Nanobody variants against a Chloroflexota enoyl-CoA hydratase/isomerase family protein

The starting design is a nanobody (VHH) that sits against a mostly helical patch of its target, an enoyl-CoA hydratase/isomerase family protein from Chloroflexota. All structures and outcomes here are computed predictions, and none has been tested by experiment.

Target sequence: MKNLLDNPQTLLIDIQGYVAYITLHRPQAKNAMNYAMIGELFDVFTALKSRPEIRAVVLSGAEGTFCAGGDIKEMRTSPVPASESACNLDAMLQAVNEAPQIVIAKIEGAALGGGLGLVCVSDVAISSETALFGLPEVRLGIAPSFISPYVLARIGLTRSRELMLTGRRFKGAEALNYGLVHQCCPADELDNAVAAVLADIQQCAPGAIAAIKALIFEVADKPPEVTLAYRADLLNALRAGEEAQEGMQSFSQKRPPKWSLKDES

Starting design: QVQLQESGGGLVQAGGSLRLSCAASGYTFSLYDMAWYRQAPGKEREFVAAINSEGNPNYADSVKGRFTISRDNAKNTVYLQMNSLKPEDTAVYYCAAFRIDGGKLYSYWGQGTQVTVSS

Here is the predicted structure of the unmutated complex.
């Protein structure tokens, strides 16, 4: 199976069946995002757009930490052109957010600043109880500028104000309560929780998943009447396609659909 | 951009046949799933038949065995052969072209052609 990136320097990439396991791999820096990692993530998620056989992405961090934020040392030593690096971060976040695959974040250790932003662009987030979260930019005299739209969309306006303006840290139970993550469990149960989500995804038509992600973003924050024609046409397009025919036929025949079979998906 | 033009409708006696055509322009026809829908007066538009980009057809139960959808990628045209027509097949027939690419929907509709089946 062709890999998603040749010779990655900051990522480990392991494709098993229809799942791409992407590990942030700068453990000496607690997987802080430097320009190289941002660029490699952008390239990987760009490549994923043309890989429909990959149905899910599991994003994690090496050696017990998800992502401790942006690389402060690199930021200090390369202030100009900061706009170029900031554009790359925005483009990478958009590529992850809009990926046609389901993106699962498996979170332990810490997800801070840009790392928390990366959680916000995942579709499913599963955290250890002890994982540490926060938006510490305000405590450094800077702002979570490029992640801010995704943070607001994820946890809402009032919670975002409280967390962005104080920089306070919080753990998995609060992250679950705020809607930042969807599950919170002991660290030694994270792999089992991810496996359960992957089992659900195996039952899902891959083309429908990609279409539903696009649907969600198209209708969010719009009045229903504005999107009526789009919503009707999407359903018509799906019904005309092979997945809907297989899904409805398999249901009527009381058999599993083809995409739920490991060797034939 | 993309334009779909139906033709071949008309008046026909019950038990007769018609062949509808839908000519497409302004896009890479071979990449699209093509479909026929119909709408009778006072009723909602309903699915009739589709043929995907690989040439695999599917049909509504009400028309199976009587209607055949086909496509000619060289002529950018989709056809609906309608045999054993019944008065309840009377409707405006619409051609549609659909593509979902990385989740993004591209959809186009023709203006429709009238089919009237007299008893």

Numbering runs sequentially along each chain and follows no antibody scheme. In CDR3, binder F98, I100 and L105 cover a surface that includes target A211, Y230, L234, A237 and L238. Binder S107 and framework W109 hydrogen-bond to target D233, and framework Y37 to the backbone of target N236. CDR2 meets target A240, E242 and Q245, with binder N52 hydrogen-bonded to E242. Each candidate is made from the incumbent, the best design so far, and compared with it.

1. When F98→L is applied, binding should weaken sharply. Binder F98 lies across target N236, A237 and A240, and with leucine the model finds no reliable placement for the nanobody. Leucine is also hydrophobic, but probably cannot cover this alanine-rich stretch as a flat ring does. F98 stays.

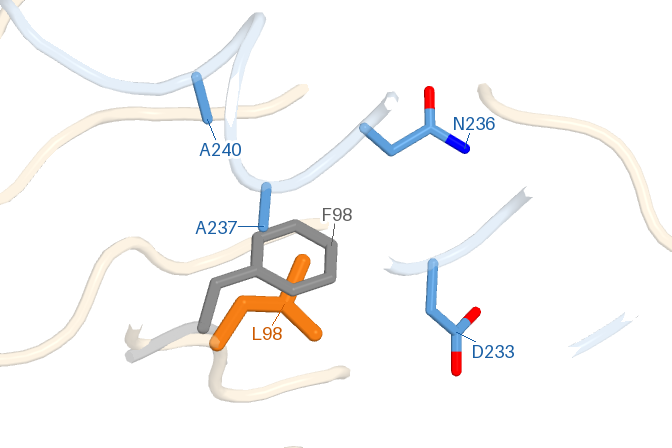
F98→L is shown with the old side chain in gray, the new one in orange, and target D233, N236, A237 and A240 in blue. These views use one predicted model apiece and draw its polar contacts as dashes; the discussion ignores those that don't recur across predictions.

2. Per the model, binding after G103→M stays about level with the incumbent. Binder G103, in CDR3, only grazes target A210, A211 and A214, whereas methionine rests against target E98, A214 and F217. Binder F47 gains contact with target R239, while binder I100 loses target A211. Gains and losses may cancel, and the mutation is not kept.

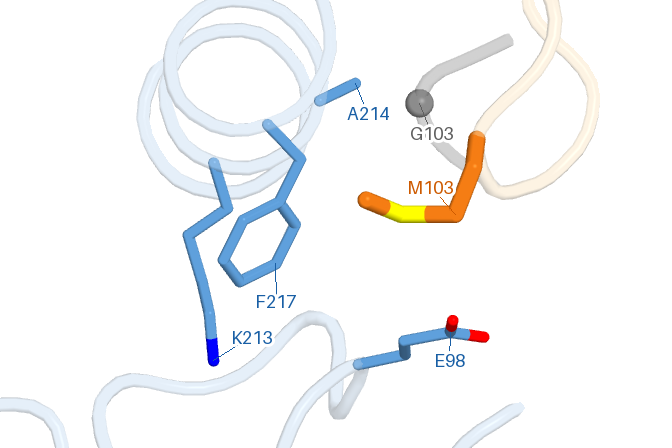
G103→M is shown near target E98, K213, A214 and F217, with the old binder laid onto the new pose.

3. If F98→M is made, binding is likely to be far poorer. The ring that covers target N236, A237 and A240 gives way to a flexible chain, and the modelled complex becomes uncertain. As with leucine, hydrophobicity alone appears insufficient.

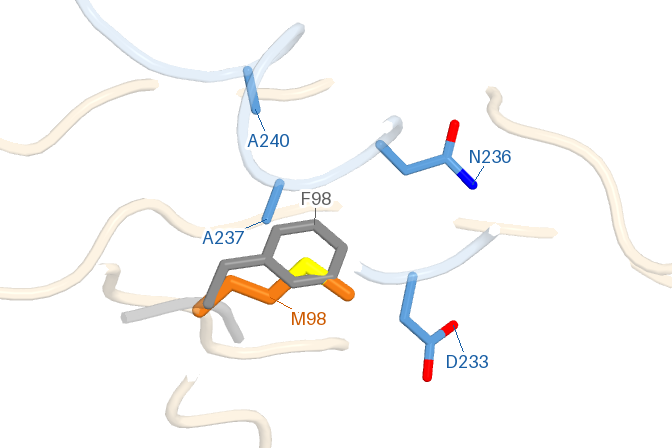
F98→M is shown with target D233, N236, A237 and A240.

4. With S107→W applied, the hold on the target should weaken greatly. Binder S107 sits against target D233 and hydrogen-bonds to it, while the tryptophan candidate has no dependable pose. The indole is probably too bulky for a place that suits a small hydroxyl.

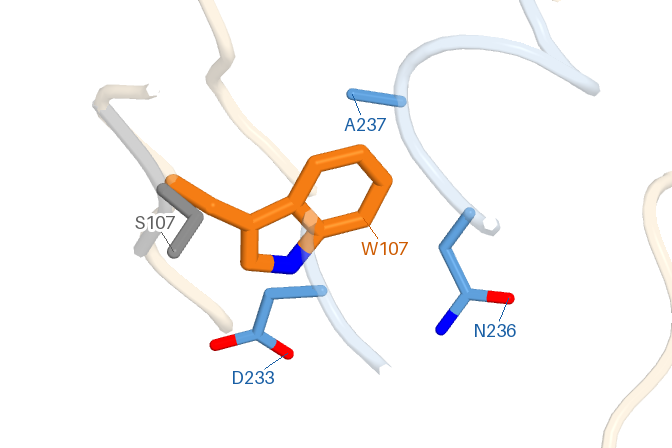
S107→W is shown with target D233, N236 and A237.

5. Modelled binding after G102→A moves upward. Binder G102, in CDR3, makes only glancing contact with target P100 and A210, whereas alanine sets its methyl group against P100. A small nonpolar contact with the proline ring plausibly supplies the gain, and a less flexible loop may help. This candidate becomes the incumbent.

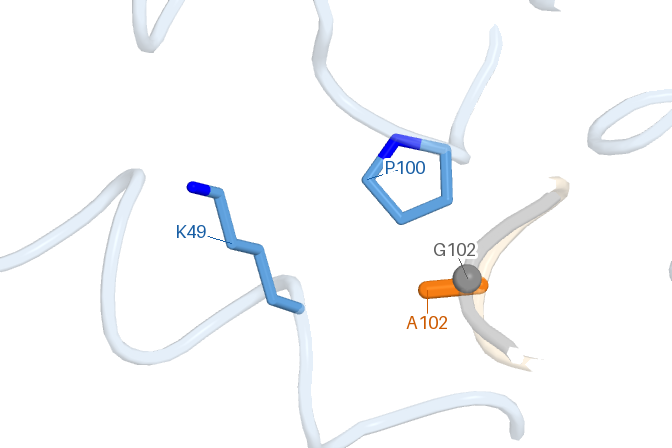
G102→A is shown with target K49 and P100.

6. If G103→M is made with A102 now in place, binding is likely to be poorer. Methionine reaches target E98, P100, K213, A214 and F217, and binder F47 and N58 pick up target R239. However, binder I100 loses target A211, and binder A102 loses target P100. Methionine seems to displace the contact that A102 provides, which could explain why a previously neutral mutation now carries a cost. G103 stays.

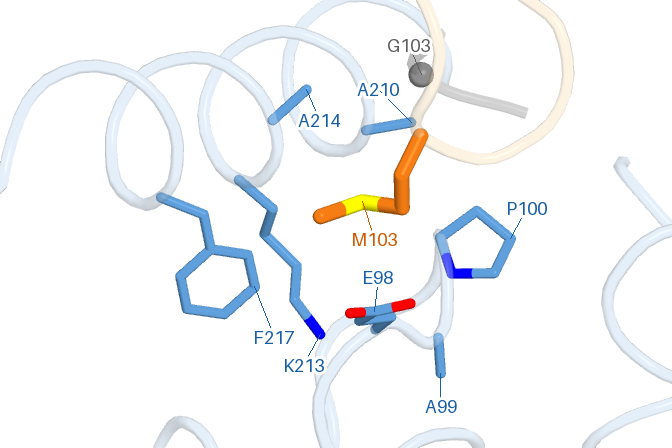
G103→M is shown with target E98, A99, P100, A210, K213, A214 and F217.

7. When G103→A is applied, binding should fall steeply. Glycine skims target A210, A211 and A214, and adding just a methyl group leaves the model unable to place the binder reliably. Such light contacts do not explain the loss, though the loop may need a backbone shape that favors glycine.

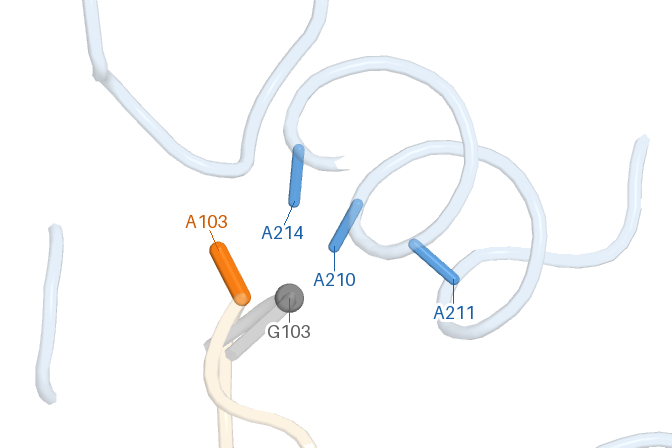
G103→A is shown with target A210, A211 and A214.

8. Per the model, binding after G103→W moves far downward. No credible pose remains with a rigid indole in place of the glycine beside target A210, A211 and A214. Size alone cannot be the cause, since methionine fares better than alanine. Perhaps any side chain disturbs this loop, and flexible methionine compensates with contacts of its own.

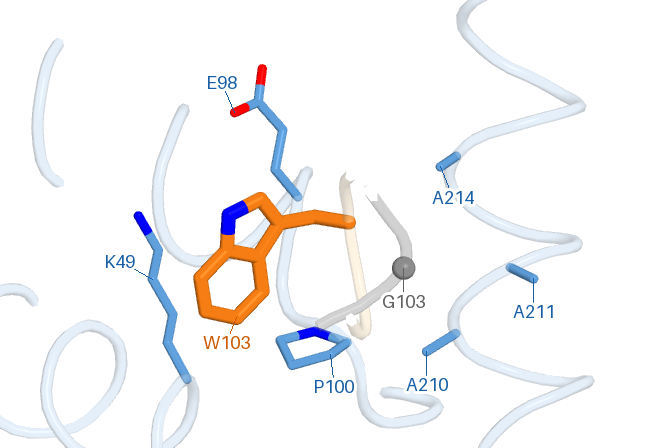
G103→W is shown laid onto the earlier design's pose, with target K49, E98, P100, A210, A211 and A214.

9. If F98→Y is made, binding is expected to be poorer. Tyrosine keeps the contacts with target N236 and A237 but loses A240. The pose survives, which supports a need for an aromatic ring, although the added hydroxyl may be awkward on this largely nonpolar surface.

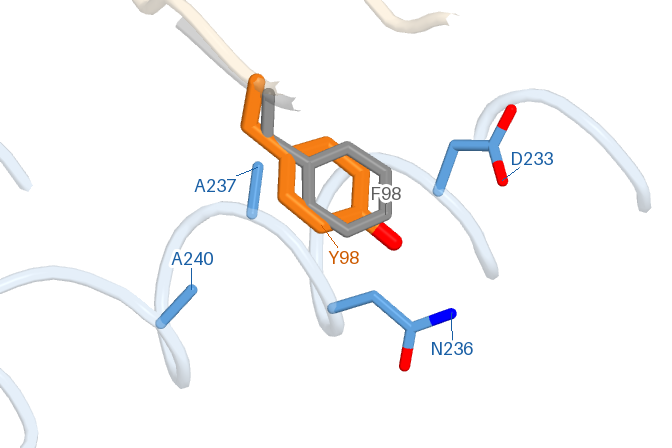
F98→Y is shown with target D233, N236, A237 and A240.

10. Once F98→A is applied, binding should weaken severely. Alanine removes the ring from target N236, A237 and A240, and the model no longer settles on a bound arrangement. The likely cause is a gap in the middle of the interface. F98 is retained.

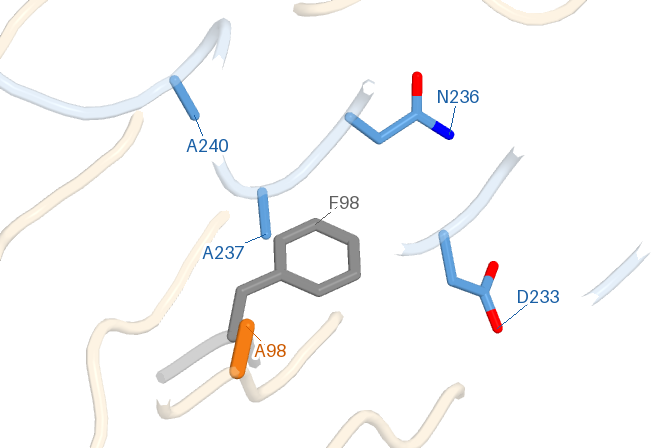
F98→A is shown with target D233, N236, A237 and A240.

11. Predicted binding after A50→I moves downward. At this CDR2 position both alanine and isoleucine touch target A240, so the larger side chain gains no new partner. Meanwhile binder F98 loses target N236, suggesting that the extra bulk disturbs neighboring packing. A50 stays.

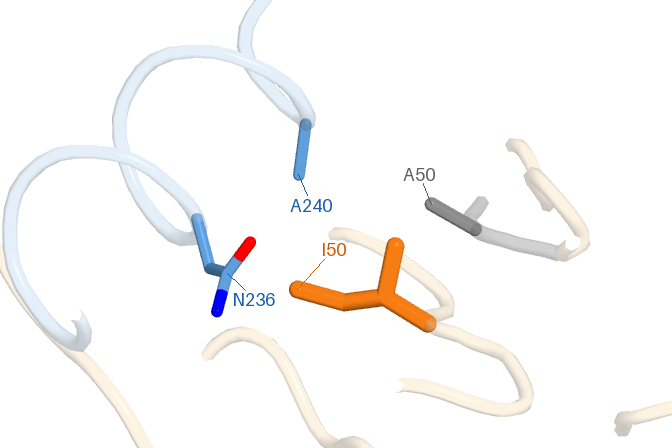
A50→I is shown with target N236 and A240.

12. If N52→T is made, binding is likely to be far better. Binder N52 hydrogen-bonds to target E242 in the starting design, but in the incumbent it only brushes A240 and E242. Threonine fits against target G241 and E242 and hydrogen-bonds to the latter. Its short, branched side chain appears to offer both a hydroxyl and a packing surface at a suitable distance. The candidate, carrying G102→A + N52→T, becomes the incumbent.

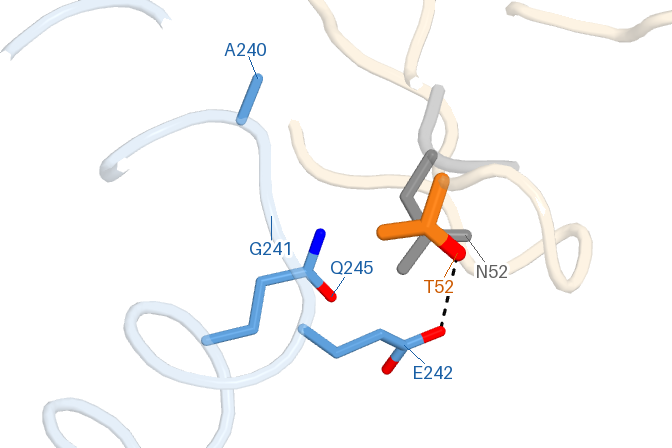
N52→T is shown with target A240, G241, E242 and Q245.

13. When N58→I is applied, binding should weaken. Binder N58, in CDR2, lies against target Q245, and isoleucine keeps that contact while adding target A240. The contacts do not explain the decline, though an amide may suit the polar glutamine better than a hydrocarbon does. N58 stays.

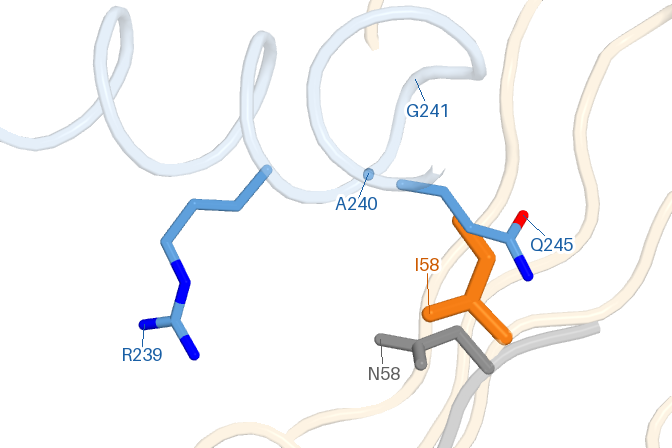
N58→I is shown with target R239, A240, G241 and Q245.

14. According to the model, binding after S107→N drops below that of the incumbent. Asparagine, like serine, touches target D233 and hydrogen-bonds to it, so the contacts give no reason for the loss. Taken with the tryptophan result, it suggests that space here is limited. S107 stays.

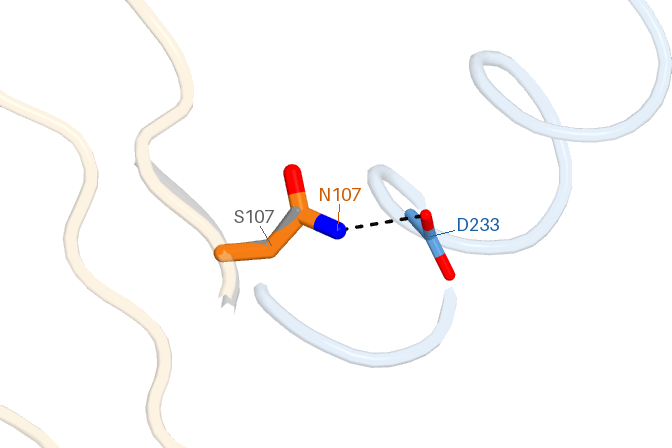
S107→N is shown with target D233.

15. If E54→K is made, binding is likely to be better. Binder E54, in CDR2, holds a negative charge close to target E242, whereas lysine brings a positive side chain to rest against it. Relief of repulsion is the probable benefit, as no salt bridge is seen. The mutation is carried forward in the new incumbent.

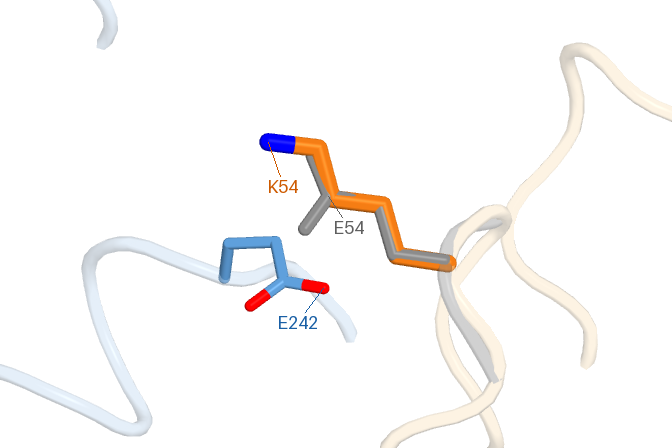
E54→K is shown with target E242.

16. With L105→R applied, binding should weaken drastically. Binder L105 nestles against target Y230, D233 and L234, and the arginine candidate cannot be placed with confidence. Although D233 is acidic, burying a charge against tyrosine and leucine probably costs more than any pairing could return. L105 stays.

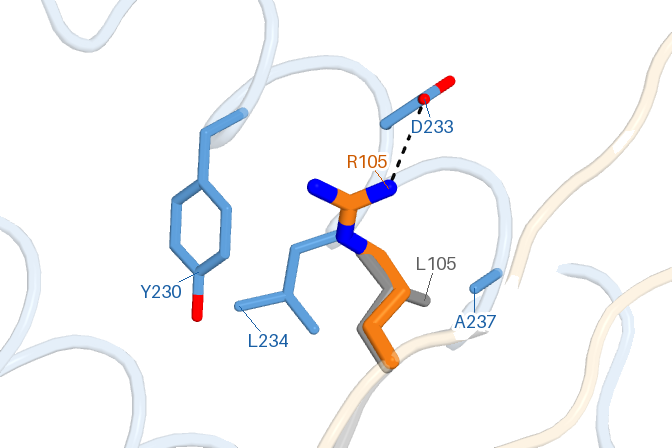
L105→R is shown with target Y230, D233, L234 and A237.

The best design overall is candidate 15, which carries N52→T + E54→K + G102→A. It is predicted to bind far better than the starting design, and its interface is modelled with confidence.

Final design: QVQLQESGGGLVQAGGSLRLSCAASGYTFSLYDMAWYRQAPGKEREFVAAITSKGNPNYADSVKGRFTISRDNAKNTVYLQMNSLKPEDTAVYYCAAFRIDAGKLYSYWGQGTQVTVSS

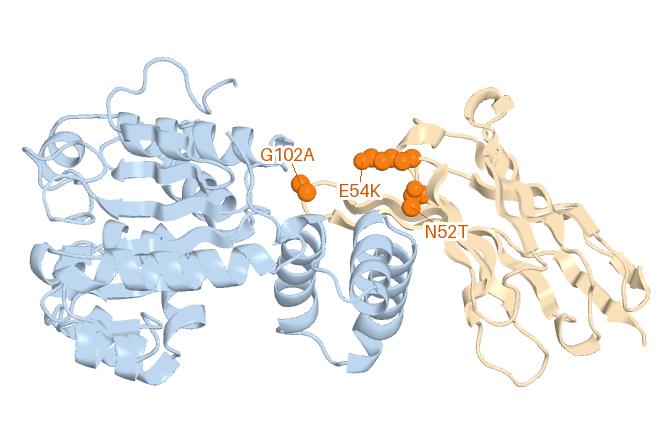
The whole final complex is shown with the target in pale blue, the binder in pale orange, and the side chains that differ from the start as orange spheres.

Against this target, the predictions favor a hydrophobic CDR3 face on the helix running through target Y230, L234, A237 and L238. Binder F98, I100 and L105 supply that face, with phenylalanine preferred to every replacement tried at 98. Target D233 is served by hydrogen bonds from binder W109 and a small serine at 107. Within the loop, the favored pair is alanine at 102, against target P100, and glycine at 103. In CDR2, the predictions favor a small alanine at 50, threonine at 52 to hydrogen-bond with target E242, lysine at 54 beside that same acid, and a polar asparagine at 58.

They disfavor losing the aromatic ring at binder position 98, adding bulk at 50 or 107, adding a side chain at 103 beside A102, and placing isoleucine at 58, arginine at 105 or an acid at 54. Additional contacts alone are a poor guide to predicted binding, especially when they displace existing packing.